# Antibody variants against the exodeoxyribonuclease 7 small subunit

Target sequence: MAEFSKQLERLEAIVRTLEAEDLDLDEALKLFEEGVERLRVAREQLAQAELKVKKVLEIETPTSSSPPPPPAPPGDR

Starting antibody Fv: VH: EVQLQESGPGLVKPSQSLSLTCTVTGYSISGRRMWNWLRQLPGNKLEWMGYIDSSDRTEYNPSLKRRISITRDTSKNQFFLQLNSVTTEDTATYYCARIKSGSVGTFDYWGQGTSVTVSS VL: DIQMTQTTSSLSASLGDRVTISCRASQDIEKYLNWYQQKPDGTVKLLIYYASKLESGVPSRFSGSGSGTDYSLTISNLDQDDIATYFCQQGFTILATFGGGTKLEIK

In silico complex, binder last:
Amino acid sequence: MAEFSKQLERLEAIVRTLEAEDLDLDEALKLFEEGVERLRVAREQLAQAELKVKKVLEIETPTSSSPPPPPAPPGDR
Amino acid sequence: EVQLQESGPGLVKPSQSLSLTCTVTGYSISGRRMWNWLRQLPGNKLEWMGYIDSSDRTEYNPSLKRRISITRDTSKNQFFLQLNSVTTEDTATYYCARIKSGSVGTFDYWGQGTSVTVSS
Amino acid sequence: DIQMTQTTSSLSASLGDRVTISCRASQDIEKYLNWYQQKPDGTVKLLIYYASKLESGVPSRFSGSGSGTDYSLTISNLDQDDIATYFCQQGFTILATFGGGTKLEIK
Repeated sequence: MAEFSKQLERLEAIVRTLEAEDLDLDEALKLFEEGVERLRVAREQLAQAELKVKKVLEIETPTSSSPPPPPAPPGDR
Repeated sequence: EVQLQESGPGLVKPSQSLSLTCTVTGYSISGRRMWNWLRQLPGNKLEWMGYIDSSDRTEYNPSLKRRISITRDTSKNQFFLQLNSVTTEDTATYYCARIKSGSVGTFDYWGQGTSVTVSS
Repeated sequence: DIQMTQTTSSLSASLGDRVTISCRASQDIEKYLNWYQQKPDGTVKLLIYYASKLESGVPSRFSGSGSGTDYSLTISNLDQDDIATYFCQQGFTILATFGGGTKLEIK
């Protein structure tokens, strides 16, 4: 979470700079490319957090459901 | 050469508003840059206060957000600080500064600073 | 907020010396670290940006280094004009924050 906040704070700074400054093409591309990478890292951190939550939930909710019944044989009729 | 110069009253009474002007020469404030106010509080505490850009967008230090306003007058090549409801804790040297091109928060030109005392 | 710490508040050195001023950030600021010189009359000048890049017109006896959370400014061959207070500042976020300054005196 601290790393996620860092990415968002830096991303906000990049966006403000792109909005505010008269950047030449090279300067703008560098900032834009950094911004895209910050977003990718932030998304990865969210994905890792989601996986960790699912893992904790599986540990805290042991398998309590009955196994599914075997499929009915054809013969029913 | 780019120069920034702060001006305004050096003494303000508590609960009143502090108003300062930054006069810019050698560069148009209509150019796409961020124009900043900073202050130095007692004990060498430098604090960024906020900026205004060429589209009149502003960003402010959250600690000041309810009391601060930054505006500009491009016909005079000036930008302004207003800080409302001042207390003795607002006694400081106030600086205006410009952001270096391509940077987020590098201040390449500073004014000379103006001392403001908040006192009864 | 990113806290910037300069633990040495003052230094005393001789003409011709080399001094190093330290600065620590409370989190990784990825070299978005600037150094400023404040003269006794209060005027402020940018010396170093992006940890190690020398601003135009600044003598090469000033140099900066560091990464992550730890940064330093080195001043070689000290001269009388270097009497000043030196500040570090992070430019990683919009909310710029500064160290408490290191006052350099020439004895």

The target is the exodeoxyribonuclease 7 small subunit from an unclassified Gemmatimonadota bacterium. The site is a helical surface interrupted by a loop at target E21, D22 and L23. The heavy chain meets this acidic loop and the helix leading into it, including target R16, E19 and A20. The light chain faces a basic patch of target K6, R10 and R38.

All structures and changes in binding here are computed, and none has been measured. Numbering is sequential along each chain and follows no antibody scheme. Each variant is compared with the parent, the best design so far.

## Heavy-chain M34L + I99T + S103T, light-chain K53S

Predicted binding is essentially unchanged, and the parent stays. In CDR-H1, leucine keeps methionine's packing on target A20 but loses target E21, while light-chain I94 picks up target E12. The other swapped residues barely reach the target or have no steady contact, which may explain the tolerance.

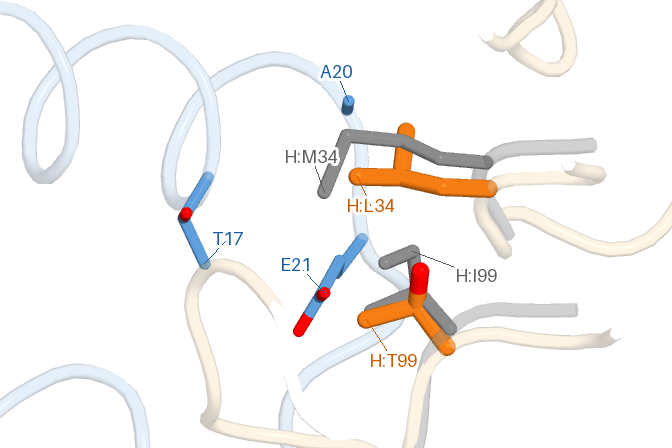
Heavy-chain M34L + I99T near target T17, A20 and E21, with old side chains gray, new ones orange and target residues blue. These views use one predicted model apiece and draw its polar contacts as dashes; only those that persist from model to model count as bonds in the text.

## Light-chain D28Q + Y32E

This CDR-L1 pair comes out behind in the prediction. Glutamine gives up the aspartate's salt bridge to target K6. Glutamate forms a salt bridge with target R10 but loses tyrosine's hydrogen bond to target E34, and light-chain E30 now sits near that same acid. The basic patch has an acidic neighbor, so extra negative charge may carry a cost.

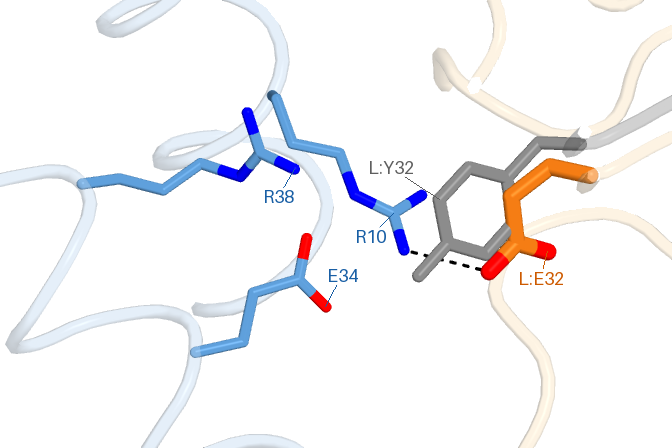
Light-chain Y32E with target R10, E34 and R38.

## Heavy-chain R57L + S103Y, light-chain E30Y + F92Y

These swaps are predicted to destabilize the complex. Heavy-chain L57 cannot make arginine's hydrogen bond to the target E19 backbone, and Y103 still only grazes the target. Light-chain Y30 trades salt bridges with target K6 and R38 for packing on R38, while light-chain Y92 retains only target R10. Light-chain D28 also loses target K6. The lost polar contacts plausibly outweigh the new packing.

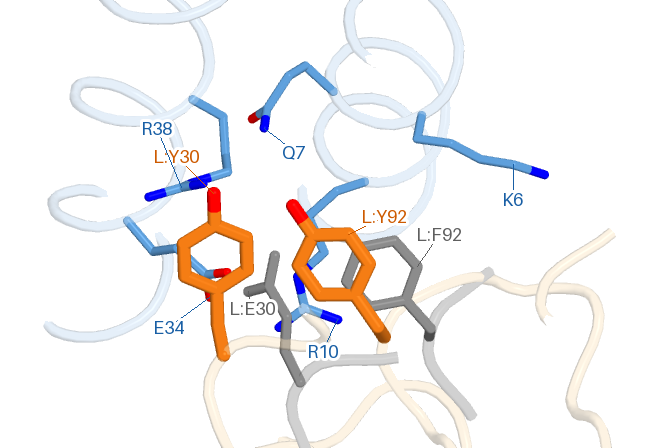
Light-chain F92Y + E30Y with target K6, Q7, R10, E34 and R38.

## Heavy-chain K100N, light-chain D28L

Predicted binding is reduced, and the modelled pose is too uncertain to read contacts from. In the parent, heavy-chain K100 only brushes target E21, while light-chain D28 pairs with target K6. Leucine cannot form that salt bridge, but its share of the blame is unknown.

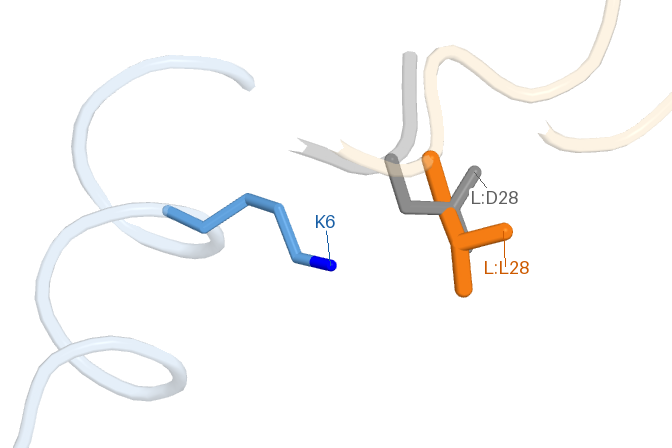
Light-chain D28L with target K6.

## Heavy-chain S103T, light-chain T93I

The variant comes out ahead in the prediction and becomes the parent. In CDR-L3, isoleucine packs on target E9 as threonine did, perhaps covering the glutamate's hydrocarbon stem better. Neighboring light-chain I94 gains target E12, though that also happened in variants that did not advance. Heavy-chain T103 remains at the fringe of target T17 and E21. The contacts do not clearly explain the gain.

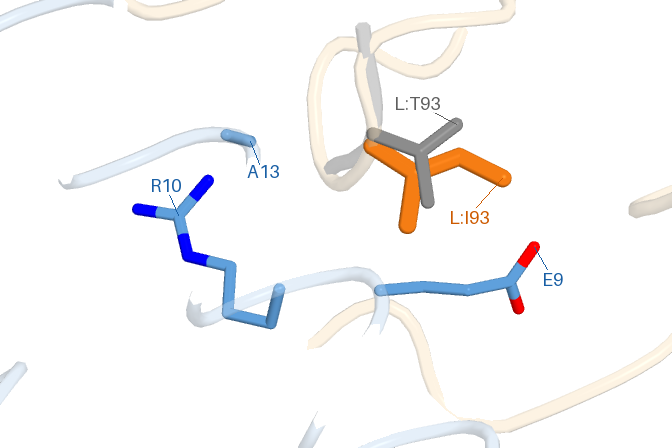
Light-chain T93I with target E9, R10 and A13.

## Heavy-chain R32D + S54R + G102D, light-chain Q27Y

Together these are predicted to diminish binding. Heavy-chain R54 adds a salt bridge to target D22, and light-chain Y27 packs on target E3 and K6. However, heavy-chain D32 loses arginine's hydrogen bond to the target E19 backbone, and heavy-chain D102 crowds the like-charged target E27. Light-chain D28 and E30 both lose their salt bridges to target K6. Adding acids beside an acidic loop is a likely liability.

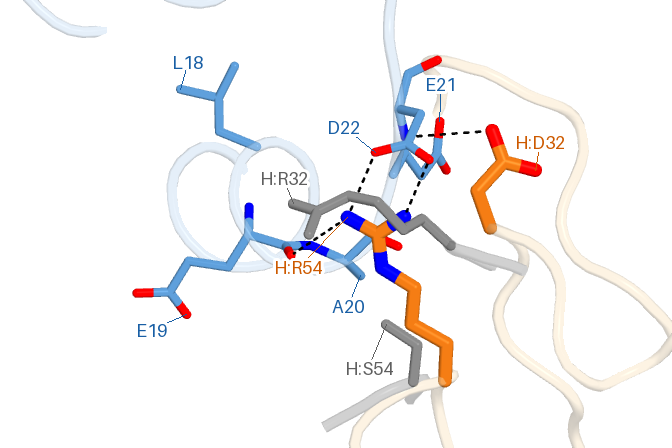
Heavy-chain R32D + S54R with target L18 through D22.

## Heavy-chain S55D + T103P

The pair falls behind the parent in the prediction. Heavy-chain position 55 has no steady contact with either side chain, and proline removes the faint touch that position 103 had on target T17 and E21. Elsewhere, light-chain G91 loses its backbone hydrogen bond to target R10, while heavy-chain R33 gains one to target A20. An indirect change in loop shape is possible.

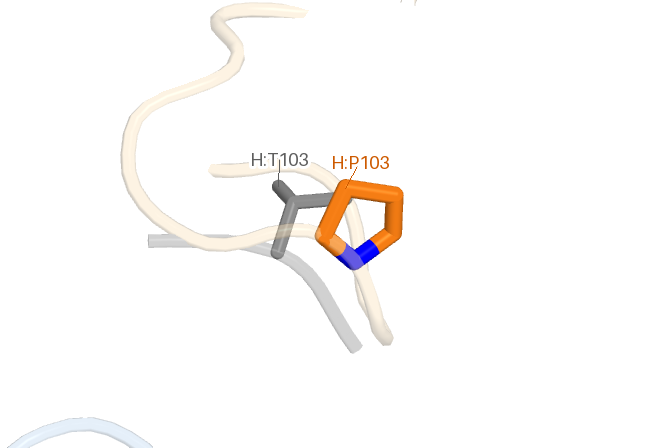
Heavy-chain T103P, with no target residue near enough to draw.

## Heavy-chain R32K, light-chain G91E + F92E + I94D

Predicted binding holds about level, so the swaps are not kept. Light-chain E92 forms salt bridges with target K6, R10 and R38, D94 pairs with target R16, and E91 keeps glycine's backbone bond to target R10. Against that, light-chain E92 lies near target E34, light-chain D28 and E30 lose salt bridges, and heavy-chain K32 loses the hydrogen bonds to target E19 and D22. The new acids seem largely to take over partners from the existing ones.

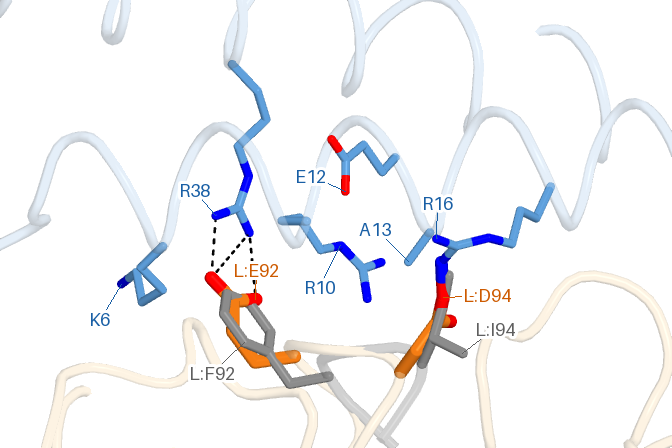
Light-chain F92E + I94D with target K6, R10, E12, A13, R16 and R38.

## Heavy-chain R32K + V104P

These swaps are predicted to boost binding, and both carry forward. In CDR-H3, valine packed on target A13, whereas proline lies against target T17 and L31. Heavy-chain M34 also reaches target T17. Lysine keeps the packing on target E21 and D22 and the backbone bond to D22, but loses E19. Proline's nonpolar ring on a leucine is an appealing explanation, though the swaps are not separated.

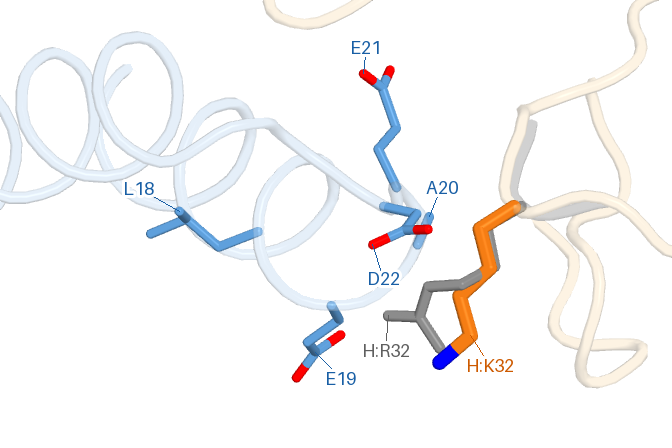
Heavy-chain R32K with target L18 through D22.

## Light-chain K53T + I94V

The prediction shows no real difference, and the parent is retained. Threonine removes a like-charge approach between CDR-L2 and target K30, while valine preserves isoleucine's packing on target E12 and A13. That repulsion appears to matter little, and a smaller branched side chain seems sufficient at light-chain position 94.

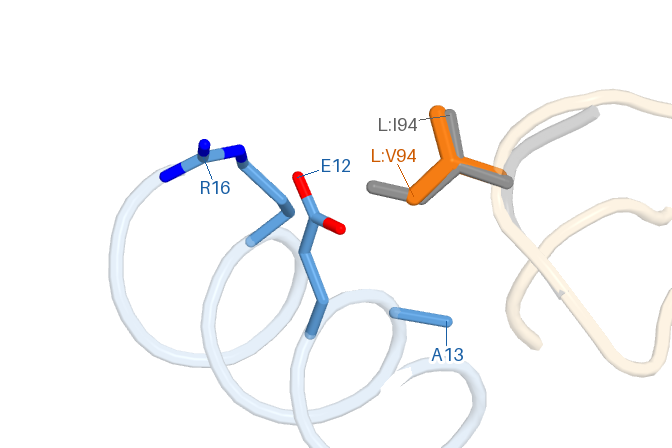
Light-chain I94V with target E12, A13 and R16.

## Heavy-chain S101H + G102W

This variant comes out far behind in the prediction. Histidine exchanges serine's hydrogen bond with target E27 for one with E21. Tryptophan keeps glycine's backbone bond to target E21 and spreads over target T17, L18, D24, E27, A28 and L31. Meanwhile heavy-chain P104 loses target L31 and heavy-chain M34 loses target E21. The bulky ring probably displaces its neighbors, so touching more residues need not mean fitting better.

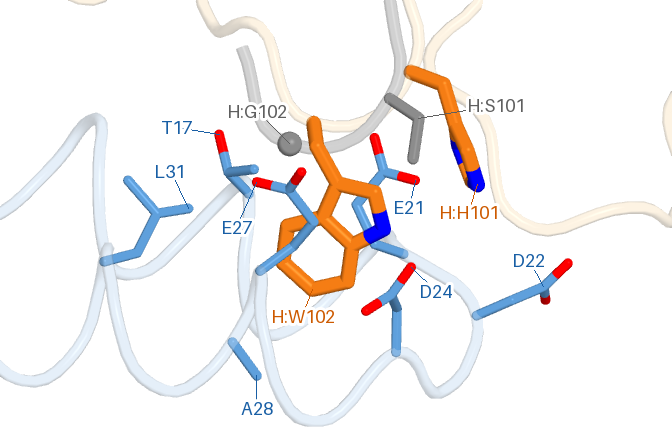
Heavy-chain G102W + S101H with target T17, E21, D22, D24, E27, A28 and L31.

## Heavy-chain K32S, light-chain I93Y

Predicted binding stays about the same, and neither swap is adopted. Serine still packs on target E21 and D22 and bonds to the D22 backbone, so a positive charge seems dispensable here. Tyrosine keeps target E9 and extends to K6, but light-chain D28 loses its salt bridge to that lysine and light-chain E30 its packing. These changes may cancel.

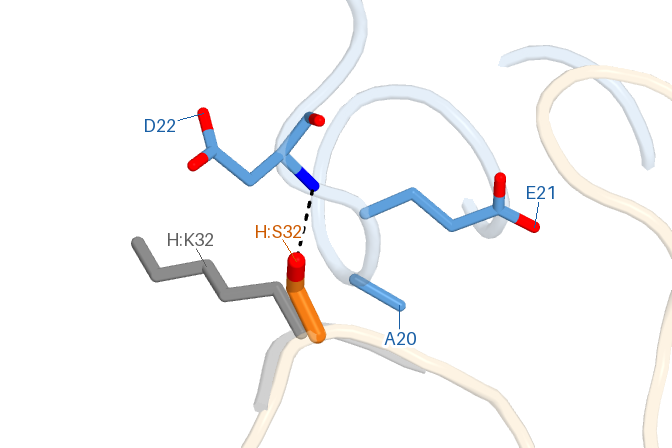
Heavy-chain K32S with target A20, E21 and D22.

## Heavy-chain I99L + S101T

Although conservative, these swaps are predicted to destabilize the complex. Leucine loses isoleucine's marginal contact with target E21, and threonine hydrogen-bonds to target E21 where serine reached E27. Heavy-chain M34 and light-chain E30 also shed packing on target T17 and K6, respectively. CDR-H3 may be sensitive to where a side chain branches.

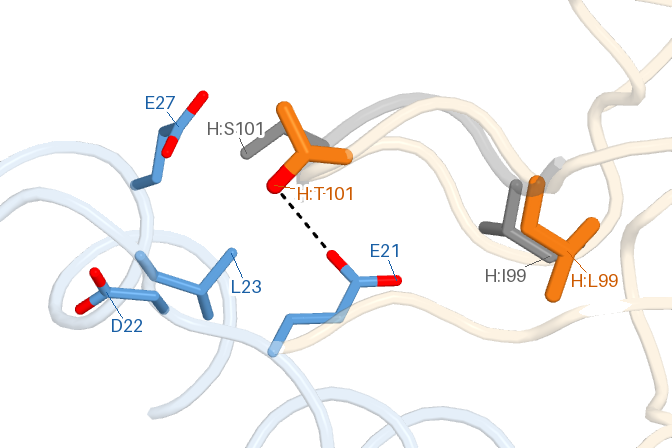
Heavy-chain S101T + I99L with target E21, D22, L23 and E27.

## Heavy-chain K32R + Y51Q + E59R + S101L

Predicted binding is improved, making this the new parent. The restored arginine at heavy-chain position 32 bonds to the backbone of target E19 and E21. Leucine trades serine's bond to target E27 for packing on target E21 and L23.

CDR-H2 reorganizes around target R16. Heavy-chain Q51 hydrogen-bonds to it, where tyrosine hardly made contact. Heavy-chain R59 gives up glutamate's salt bridge to it but escapes the repulsion from target E12, and heavy-chain D53 takes over the bridge. No single swap can be credited.

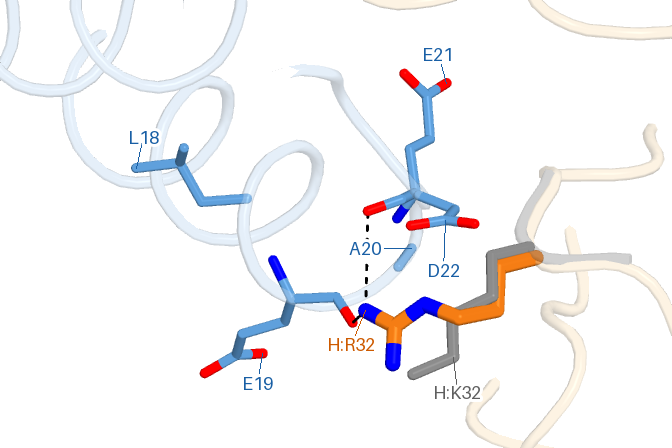
Heavy-chain K32R with target L18 through D22.

## Heavy-chain D53S + L101V

The smaller side chains are predicted to diminish binding. Serine loses the salt bridge to target R16 and only skims R16 and A20. Valine still packs on target E21 but falls short of L23. Heavy-chain R57 also loses its bond to the target E19 backbone. Each swap removes a contact gained with the current parent, and either could explain the decline.

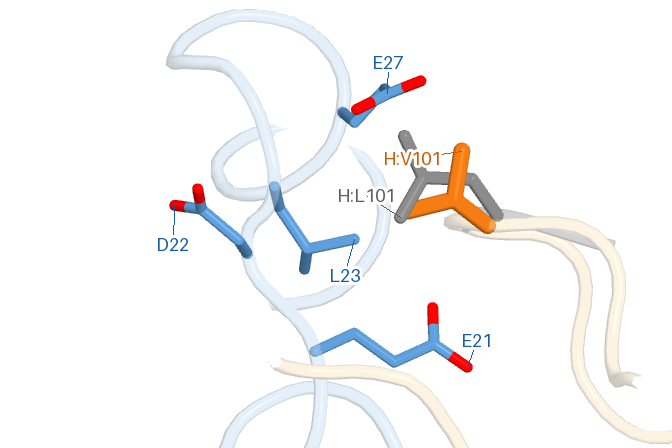
Heavy-chain L101V with target E21, D22, L23 and E27.

## Light-chain F92Y + I94M

This CDR-L3 pair trails the parent in the prediction. Tyrosine keeps phenylalanine's contacts, adding packing on target A2 and a hydrogen bond to R38. Methionine covers target E12, A13 and R16 just as isoleucine did. However, light-chain D28 and E30 both lose their salt bridges to target K6, which may cost more than the hydroxyl earns.

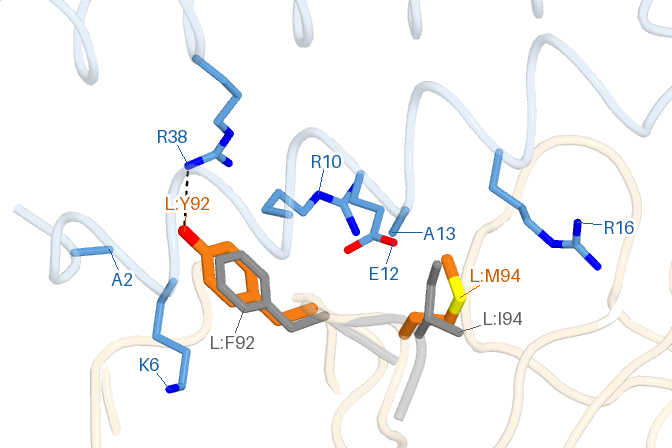
Light-chain F92Y + I94M with target A2, K6, R10, E12, A13, R16 and R38.

## Heavy-chain R32F + P104V

Predicted binding is sharply reduced. Phenylalanine keeps the backbone bond to target D22 but cannot reproduce arginine's side-chain bonds to target E19 and E21. Valine returns to target A13, abandoning T17 and L31, and light-chain G91 loses its bond to target R10. Since lysine and serine were tolerated at heavy-chain position 32, the aromatic ring or the missing proline may matter more than the lost charge.

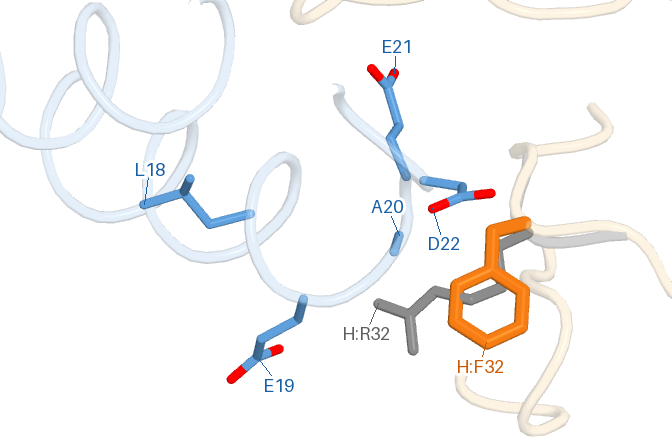
Heavy-chain R32F with target L18 through D22.

## Heavy-chain R57F, light-chain F92Y

The variant is predicted to destabilize the complex severely. Heavy-chain F57 packs on target R16 but lacks arginine's hydrogen bonds to target R16 and the E19 backbone. Heavy-chain Q51 and M34 lose target R16 too. Light-chain Y92 keeps phenylalanine's contacts and again bonds to target R38. The disrupted CDR-H2 network is the likelier cause, although every variant carrying light-chain F92Y has fallen behind.

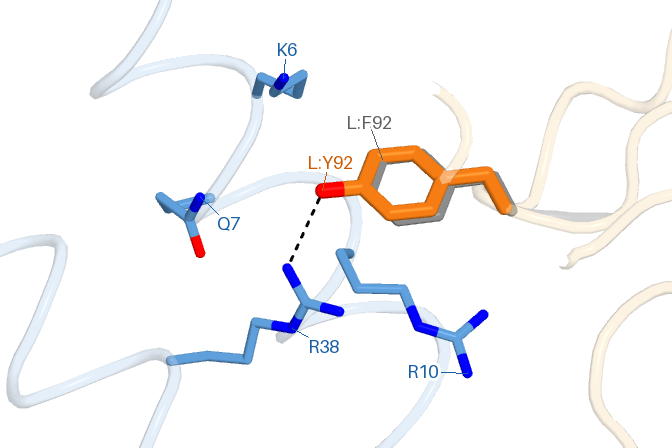
Light-chain F92Y with target K6, Q7, R10 and R38.

## The final design

The best design carries heavy-chain Y51Q + E59R + S101L + S103T + V104P and light-chain T93I. It comes out far ahead of the start in the prediction, with a confidently modelled interface.

Final sequence: VH: EVQLQESGPGLVKPSQSLSLTCTVTGYSISGRRMWNWLRQLPGNKLEWMGQIDSSDRTRYNPSLKRRISITRDTSKNQFFLQLNSVTTEDTATYYCARIKLGTPGTFDYWGQGTSVTVSS VL: DIQMTQTTSSLSASLGDRVTISCRASQDIEKYLNWYQQKPDGTVKLLIYYASKLESGVPSRFSGSGSGTDYSLTISNLDQDDIATYFCQQGFIILATFGGGTKLEIK

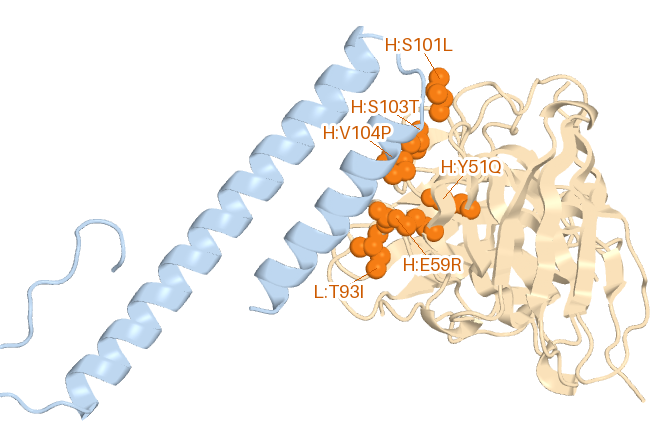
The final complex, with the target pale blue, the binder pale orange and side chains that differ from the start as orange spheres.

## What this target wants

These preferences are inferred from swaps made in groups. Around target R16 and E19 through D22, the predictions favor a polar heavy-chain network: glutamine at 51, aspartate at 53 and arginine at 57. Heavy-chain position 32 accepts arginine, lysine or serine, with arginine making the richest backbone contacts.

In CDR-H3, they favor leucine at 101 reaching target L23, glycine at 102 beside target E21, and proline at 104 against target T17 and L31.

On the light chain, they favor acids at 28 and 30 for target K6 and R38, tyrosine at 32 linking target R10 and E34, and phenylalanine at 92 across the basic patch. Branched nonpolar side chains suit 93 and 94.

The predictions disfavor bulk or negative charge at heavy-chain 102, hydrophobic replacements at heavy-chain 57, aspartate or phenylalanine at heavy-chain 32, and tyrosine at light-chain 92. Extra salt bridges or larger rings bring no predicted gain when they displace contacts already in place.